The target is YhbY, a small bacterial RNA-binding protein involved in ribosome assembly. The site lies across two of its helices and the neighbouring loops, and the binder is a 112-residue nanobody.

Target sequence: MLTPKQRKYLEKEAHEMTPTAFIGKNGLTATVVHAVVENIDKNELIKVKIQKDAPVDKREAAQKIAEASGAEIVRIIGGTIILFKPLKENSRFPLP

Starting nanobody: EVQLVESGGGLVQAGGSLRLSCVASGITISNQALAWYRQPPGNERDWVATIGPDSIHYADSVKGRFTVSRDNAKNTLYLQMNSLEPEDTATYYCWDLFSSIWGQGTLVTVSS

Every structure and outcome here is a model's prediction, and none comes from an experiment. Numbering runs sequentially along each chain, without an antibody scheme.

One helix of the target contributes A30, T31, V33, H34 and V37, with L28 and T29 in the loop leading into it. The other contributes K64, E67 and A68, and K88 lies in a further loop. At the start, the nanobody's A33, W47, T50 and H57 face the first helix, its Y37, W95, F98 and W102 face the second, and its L97 spans the two. Each round mutates the best design so far, the baseline, and is compared with it.

The first round scores I51F against the starting design, and its predicted binding is far worse. I51, in CDR2, only grazes the target's A30, and the variant cannot be placed reliably on the target. So faint a contact explains little; perhaps the ring disturbs the nanobody's own packing.

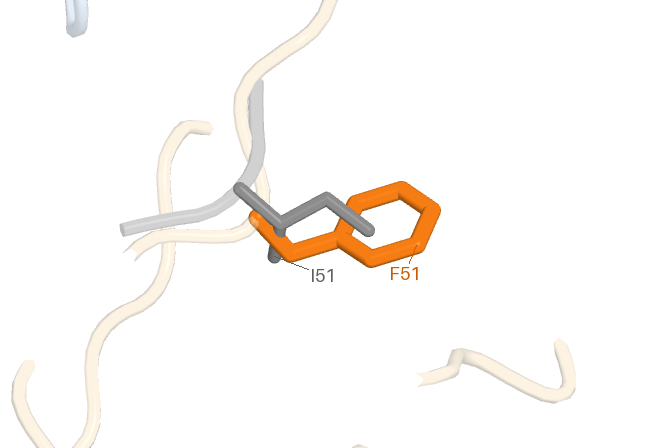
I51F with no target residue near enough to draw; in these close-ups the old side chain is gray, the new one orange and the target blue. Only one of the repeated predictions is pictured each time, with dashes for its possible hydrogen bonds; the text goes by what most predictions agree on, which may be fewer bonds.

As far as modelled binding goes, S100D is strongly detrimental. This CDR3 serine sits at the fringe of the target's K64 and E67, and with aspartate no dependable complex emerges. An acid could pair with the lysine, but repulsion from the glutamate may outweigh that.

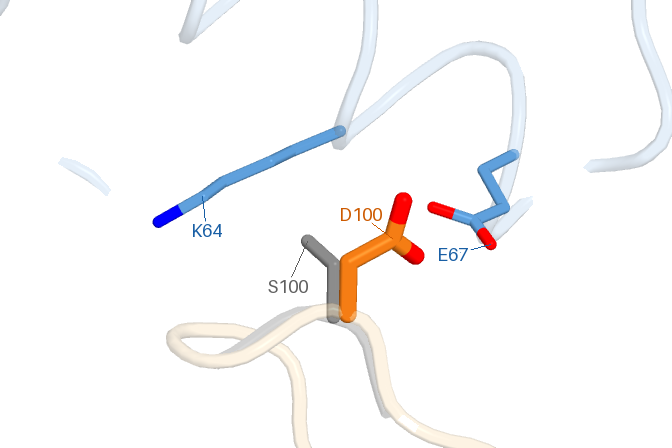
S100D laid onto the earlier pose, beside the target's K64 and E67.

With S55Y+L97Y, computed binding drops sharply. S55 in CDR2 merely brushes the target's A30 and T31, while L97 in CDR3 packs against L28, T29, V33 and K64 and makes a backbone hydrogen bond to K64. The variant has no convincing pose, and either bulky tyrosine could be responsible.

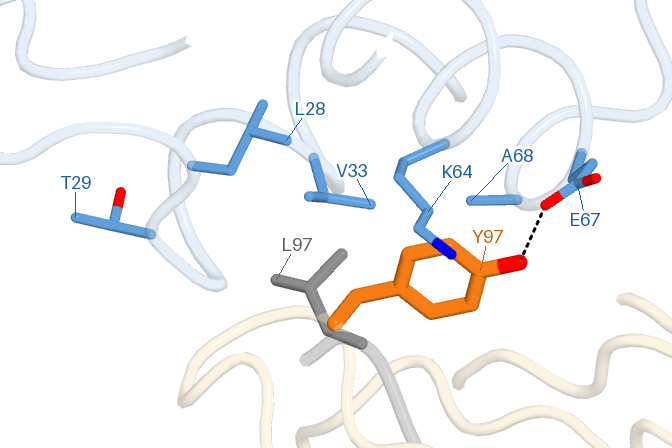
L97Y among the target's L28, T29, V33, K64, E67 and A68.

Looking at S55A+F98Y, the predicted verdict is favorable, and the pair enters the baseline. A55 skims the target's A30 and T31 as serine did, and Y98 keeps the backbone hydrogen bond to K64. These unchanged contacts do not explain the gain or assign it to either mutation.

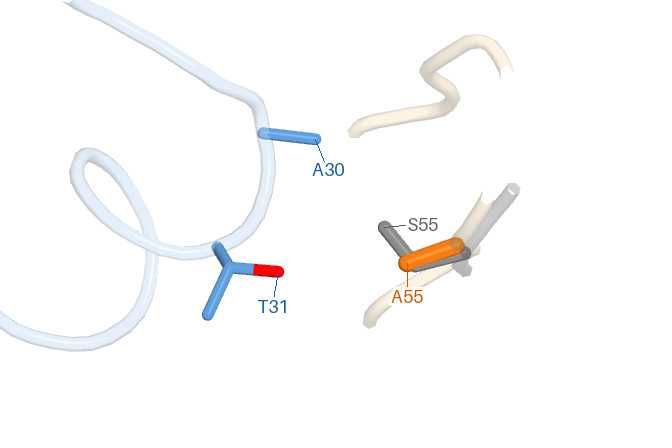
S55A next to the target's A30 and T31.

H57S is judged a far poorer binder by the model. The CDR2 histidine lies against the target's A30, T31 and H34 and hydrogen-bonds to T31; without it, the pose becomes uncertain. Serine can hydrogen-bond too, but probably lacks the reach and the flat packing surface of the ring.

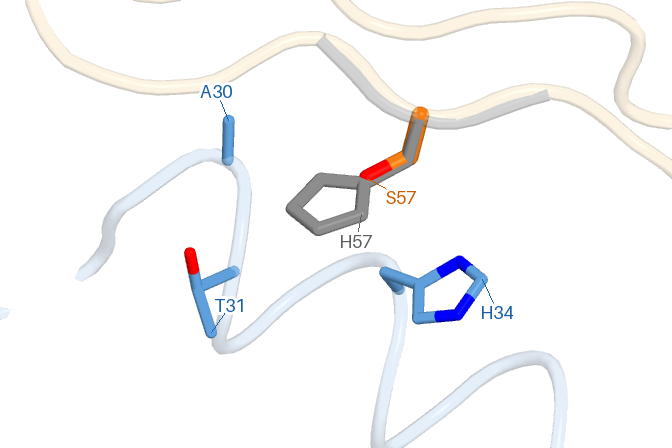
H57S laid onto the earlier pose, with the target's A30, T31 and H34.

For predicted binding, A55L is very harmful. Alanine has only a glancing contact with the target's A30 and T31, and leucine leaves no trustworthy pose. Since serine and alanine are both accommodated, this position seems to need a small residue.

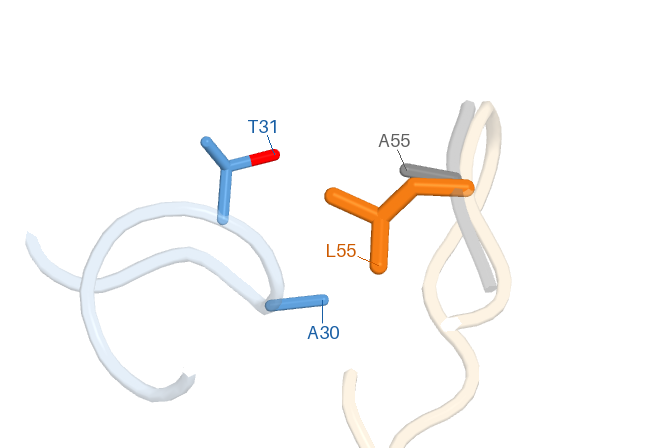
A55L laid onto the earlier pose, near the target's A30 and T31.

Y98V brings a decrease in computed binding. The backbone hydrogen bond to the target's K64 survives, but over in CDR2, H57 loses its packing against A30. The aromatic ring may help shape CDR3 and seat the nanobody in a way that a short, branched valine cannot.

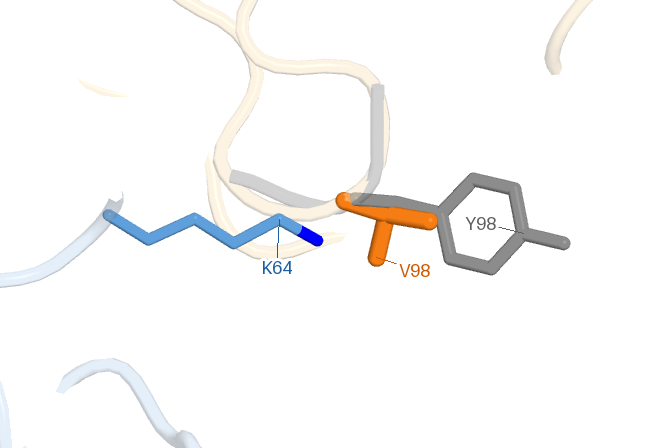
Y98V beside the target's K64.

For L97R+S100G, the modelled verdict is strongly unfavorable. The leucine's packing on the target's L28, T29, V33 and K64 and the serine's light touch on K64 and E67 give way to an unreliable pose. Arginine brings charge to a largely nonpolar patch and glycine may loosen the loop, but their effects cannot be separated.

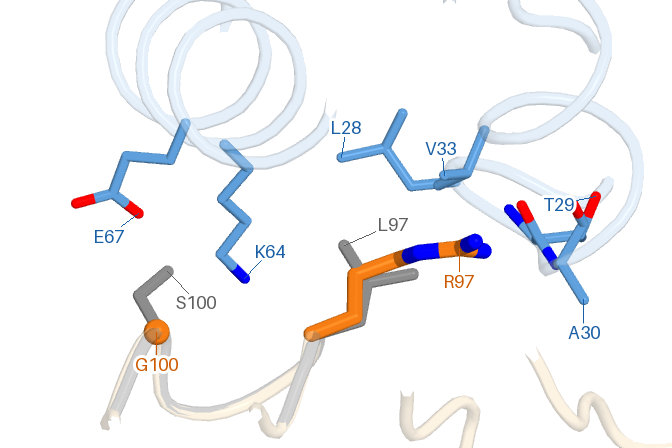
L97R+S100G laid onto the earlier pose, with the target's L28, T29, A30, V33, K64 and E67.

Scored against the baseline, W95F is predicted to bind much worse. The CDR3 tryptophan rests on the target's K64 and A68, and the phenylalanine variant finds no clear placement. Aromatic character alone appears insufficient, so the indole's larger surface or its NH probably matters.

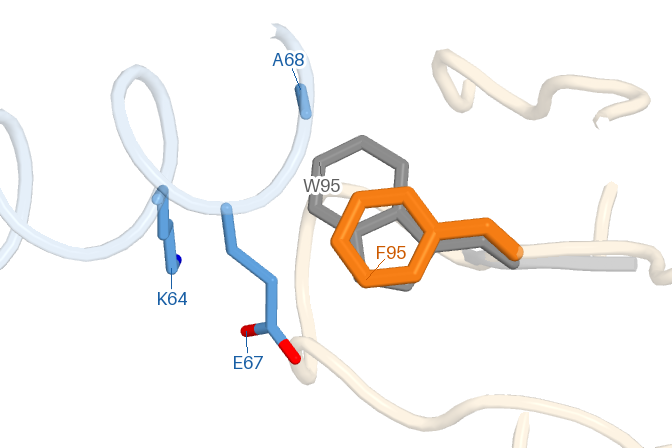
W95F facing the target's K64, E67 and A68.

In terms of expected binding, S100A is detrimental. Alanine packs against the target's K64, where serine only skirted K64 and E67, yet the closer contact does not pay. I would infer that the hydroxyl is useful between these charged side chains.

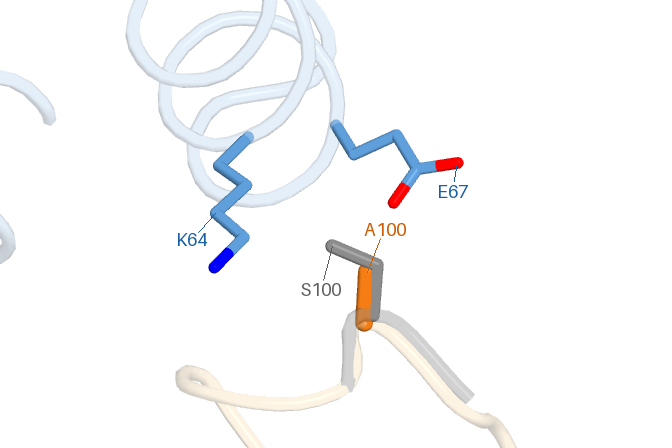
S100A near the target's K64 and E67.

The predicted change for L97F is a large loss of binding. Leucine fits against the target's L28, T29, V33 and K64, whereas phenylalanine yields no credible complex. Both are hydrophobic, which points to the size and rigidity of the ring as the problem.

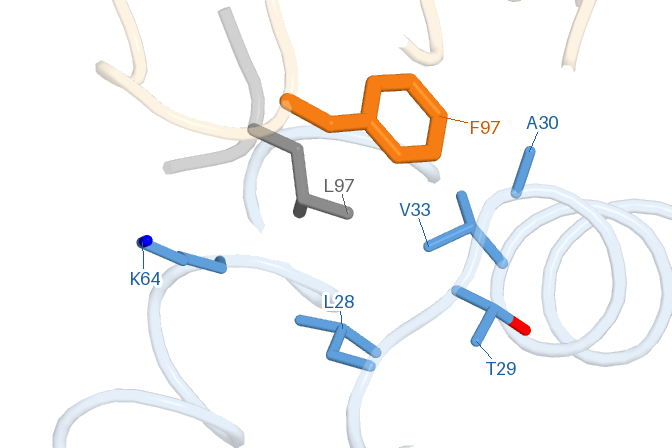
L97F among the target's L28, T29, A30, V33 and K64.

Turning to L97E, the computed verdict is again heavily unfavorable. The same leucine contacts are at stake, and the model cannot settle on a pose. Although the target's K64 offers a possible partner, burying a carboxylate beside L28 and V33 is likely too costly.

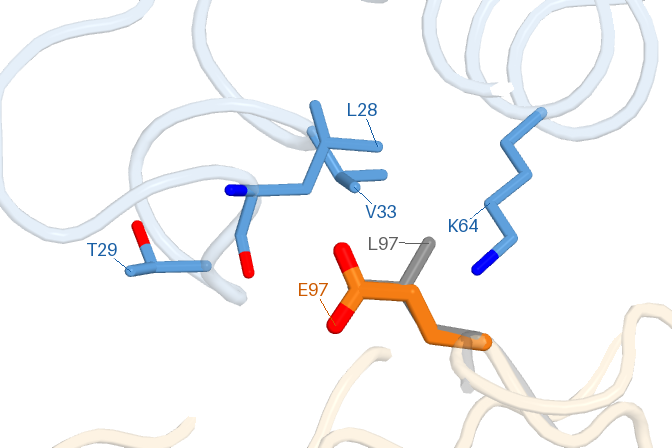
L97E laid onto the earlier pose, with the target's L28, T29, V33 and K64.

The A33V variant is predicted to bind far better, and it becomes the baseline. In CDR1, alanine hardly reached the target's A30, while valine packs against T29. The effect spreads: the nanobody's T50 now meets the target's V33, and its D54 gains packing on T29 and a hydrogen bond to the backbone of A30. Meanwhile L97 gives up the target's T29 and V33. A little extra bulk seems to fill a gap and seat CDR2 more snugly on the first helix.

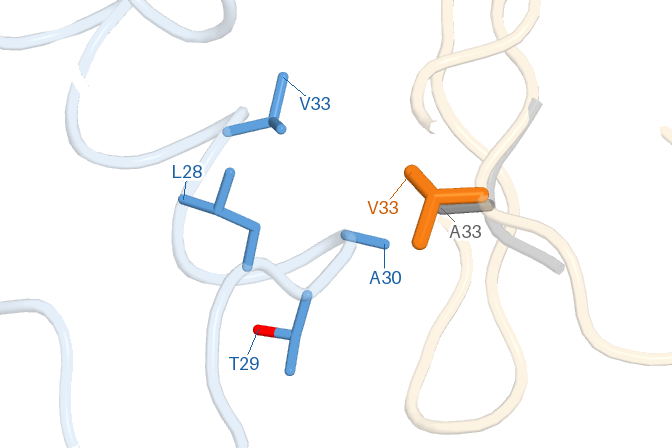
A33V with the target's L28, T29, A30 and V33.

On this new baseline, L97F remains strongly detrimental to predicted binding. This time there is a pose to inspect: the ring keeps the backbone hydrogen bond to the target's K64 but trades packing on L28 and K64 for V33 and A68. The nanobody's T50 loses the target's V33, and D54 no longer packs on T29 and A30. The larger side chain appears to ease CDR2 away from the helix.

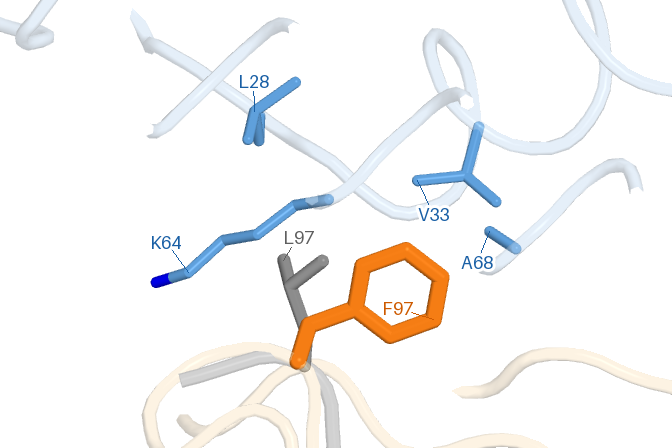
L97F with the target's L28, V33, K64 and A68.

For D54E, computed binding is essentially unchanged, so aspartate stays. D54, in CDR2, hydrogen-bonds to the target's T29 and T31 and to the backbone of A30 and T31, and packs against T29 and A30. Glutamate lets go of T29 but keeps the rest. This is the start of a helix, where exposed backbone NH groups welcome a negative charge, and either acid can plausibly cap it.

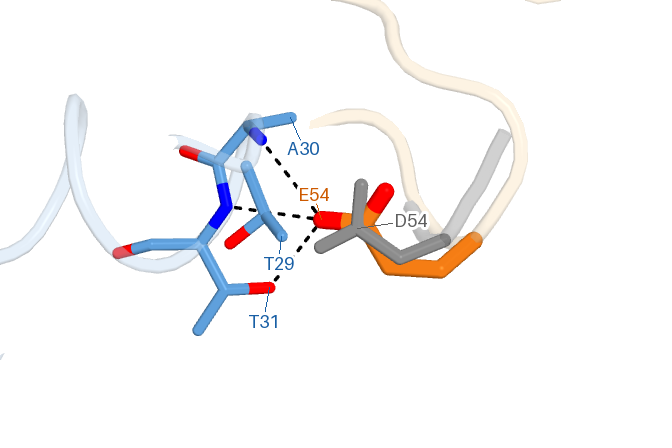
D54E at the target's T29, A30 and T31.

Looking at W95S+S100A, the prediction is very unfavorable. In the current baseline W95 hydrogen-bonds to the target's E67 and packs on E67 and A68, while S100 hydrogen-bonds to K64. With both replaced, no reliable pose remains. Their shares are unknown, though each position was sensitive on its own earlier.

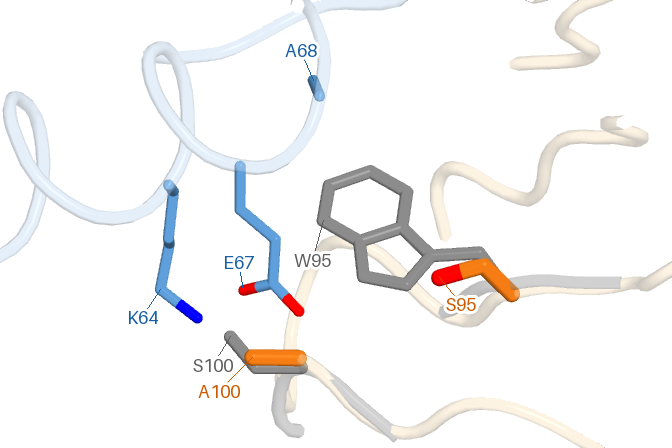
W95S+S100A laid onto the earlier pose, beside the target's K64, E67 and A68.

D54Q is judged far worse than the baseline in modelled binding. The aspartate's hydrogen bonds around the target's T29, A30 and T31 give way to an ill-defined complex. Glutamine is about the size of the tolerated glutamate, so the missing negative charge is the likely cause.

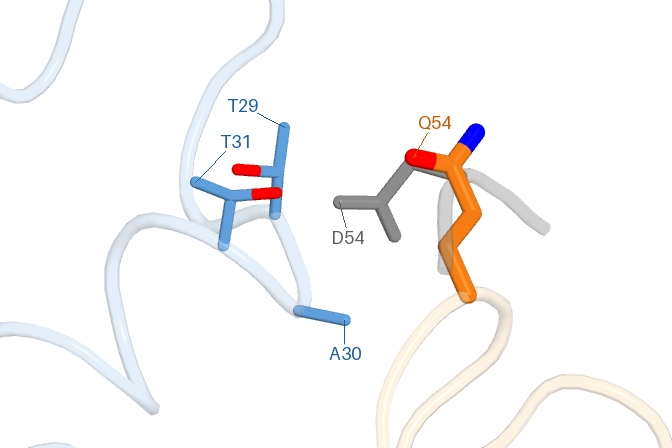
D54Q laid onto the earlier pose, at the target's T29, A30 and T31.

As far as predicted binding goes, Y98F is about neutral, and tyrosine is retained. Both residues make the backbone hydrogen bond to the target's K64. Taken with the valine result, this suggests that the ring matters and the hydroxyl is dispensable. It also hints that S55A drove the earlier paired gain, although the background has since changed.

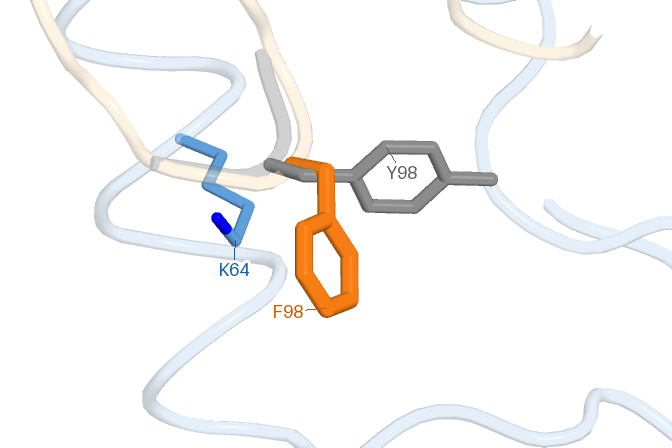
Y98F beside the target's K64.

The nanobody mutation V33F gives a steep fall in computed binding. Where valine rested on the target's T29, phenylalanine presses on A30, V33 and H34, and the whole pose shifts. The nanobody's Y37 picks up E67 and its H57 picks up V37, but W47 loses H34, and T50 loses the target's A30 and V33. The ring seems to overfill a space that alanine underfills and valine suits.

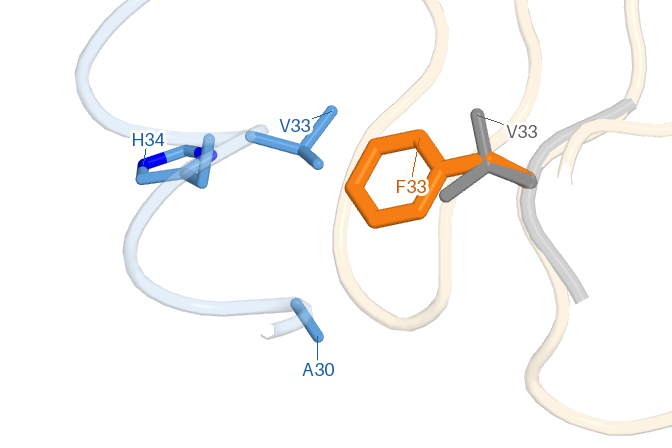
The nanobody's V33F, with the old binder laid onto the new pose, and the target's A30, V33 and H34.

The best design overall carries A33V+S55A+F98Y. It is predicted to bind far better than the starting nanobody, and its interface is modelled with confidence.

Final nanobody: EVQLVESGGGLVQAGGSLRLSCVASGITISNQVLAWYRQPPGNERDWVATIGPDAIHYADSVKGRFTVSRDNAKNTLYLQMNSLEPEDTATYYCWDLYSSIWGQGTLVTVSS

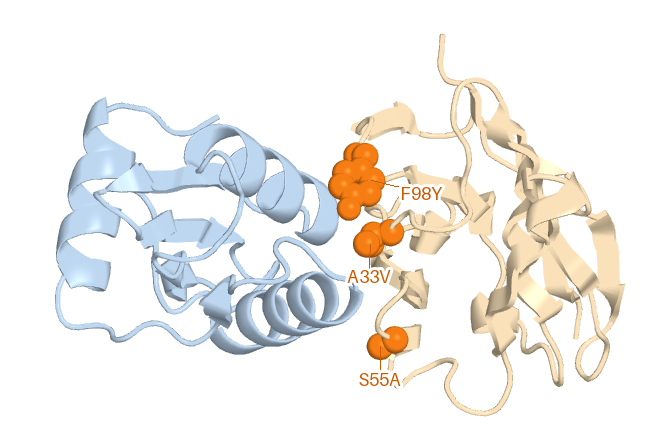
The whole final complex, with the target pale blue, the nanobody pale orange and the side chains that differ from the start as orange spheres.

What the predictions favor against YhbY is a close fit to both helices. On the first, they favor a modest branched side chain, valine, at nanobody position 33 against the target's T29, an acid at 54 to cap the helix at A30 and T31, histidine at 57 against A30, T31 and H34, and a small residue at 55. Leucine at 97 bridges the target's L28 and K64. On the second helix, they favor tryptophan at 95 against E67 and A68, an aromatic residue at 98, and serine at 100 to hydrogen-bond to K64.

The nanobody's T50 and its framework residues Y37, E44, W47 and W102 complete the modelled interface, but were never varied. The changes to avoid are rings at nanobody positions 33, 51 and 97, bulk at 55, an acid at 97 or 100, loss of the charge at 54, and smaller side chains at 57 and 95. Extra size helps in these models only where it appears to fill a gap without displacing the neighbouring contacts.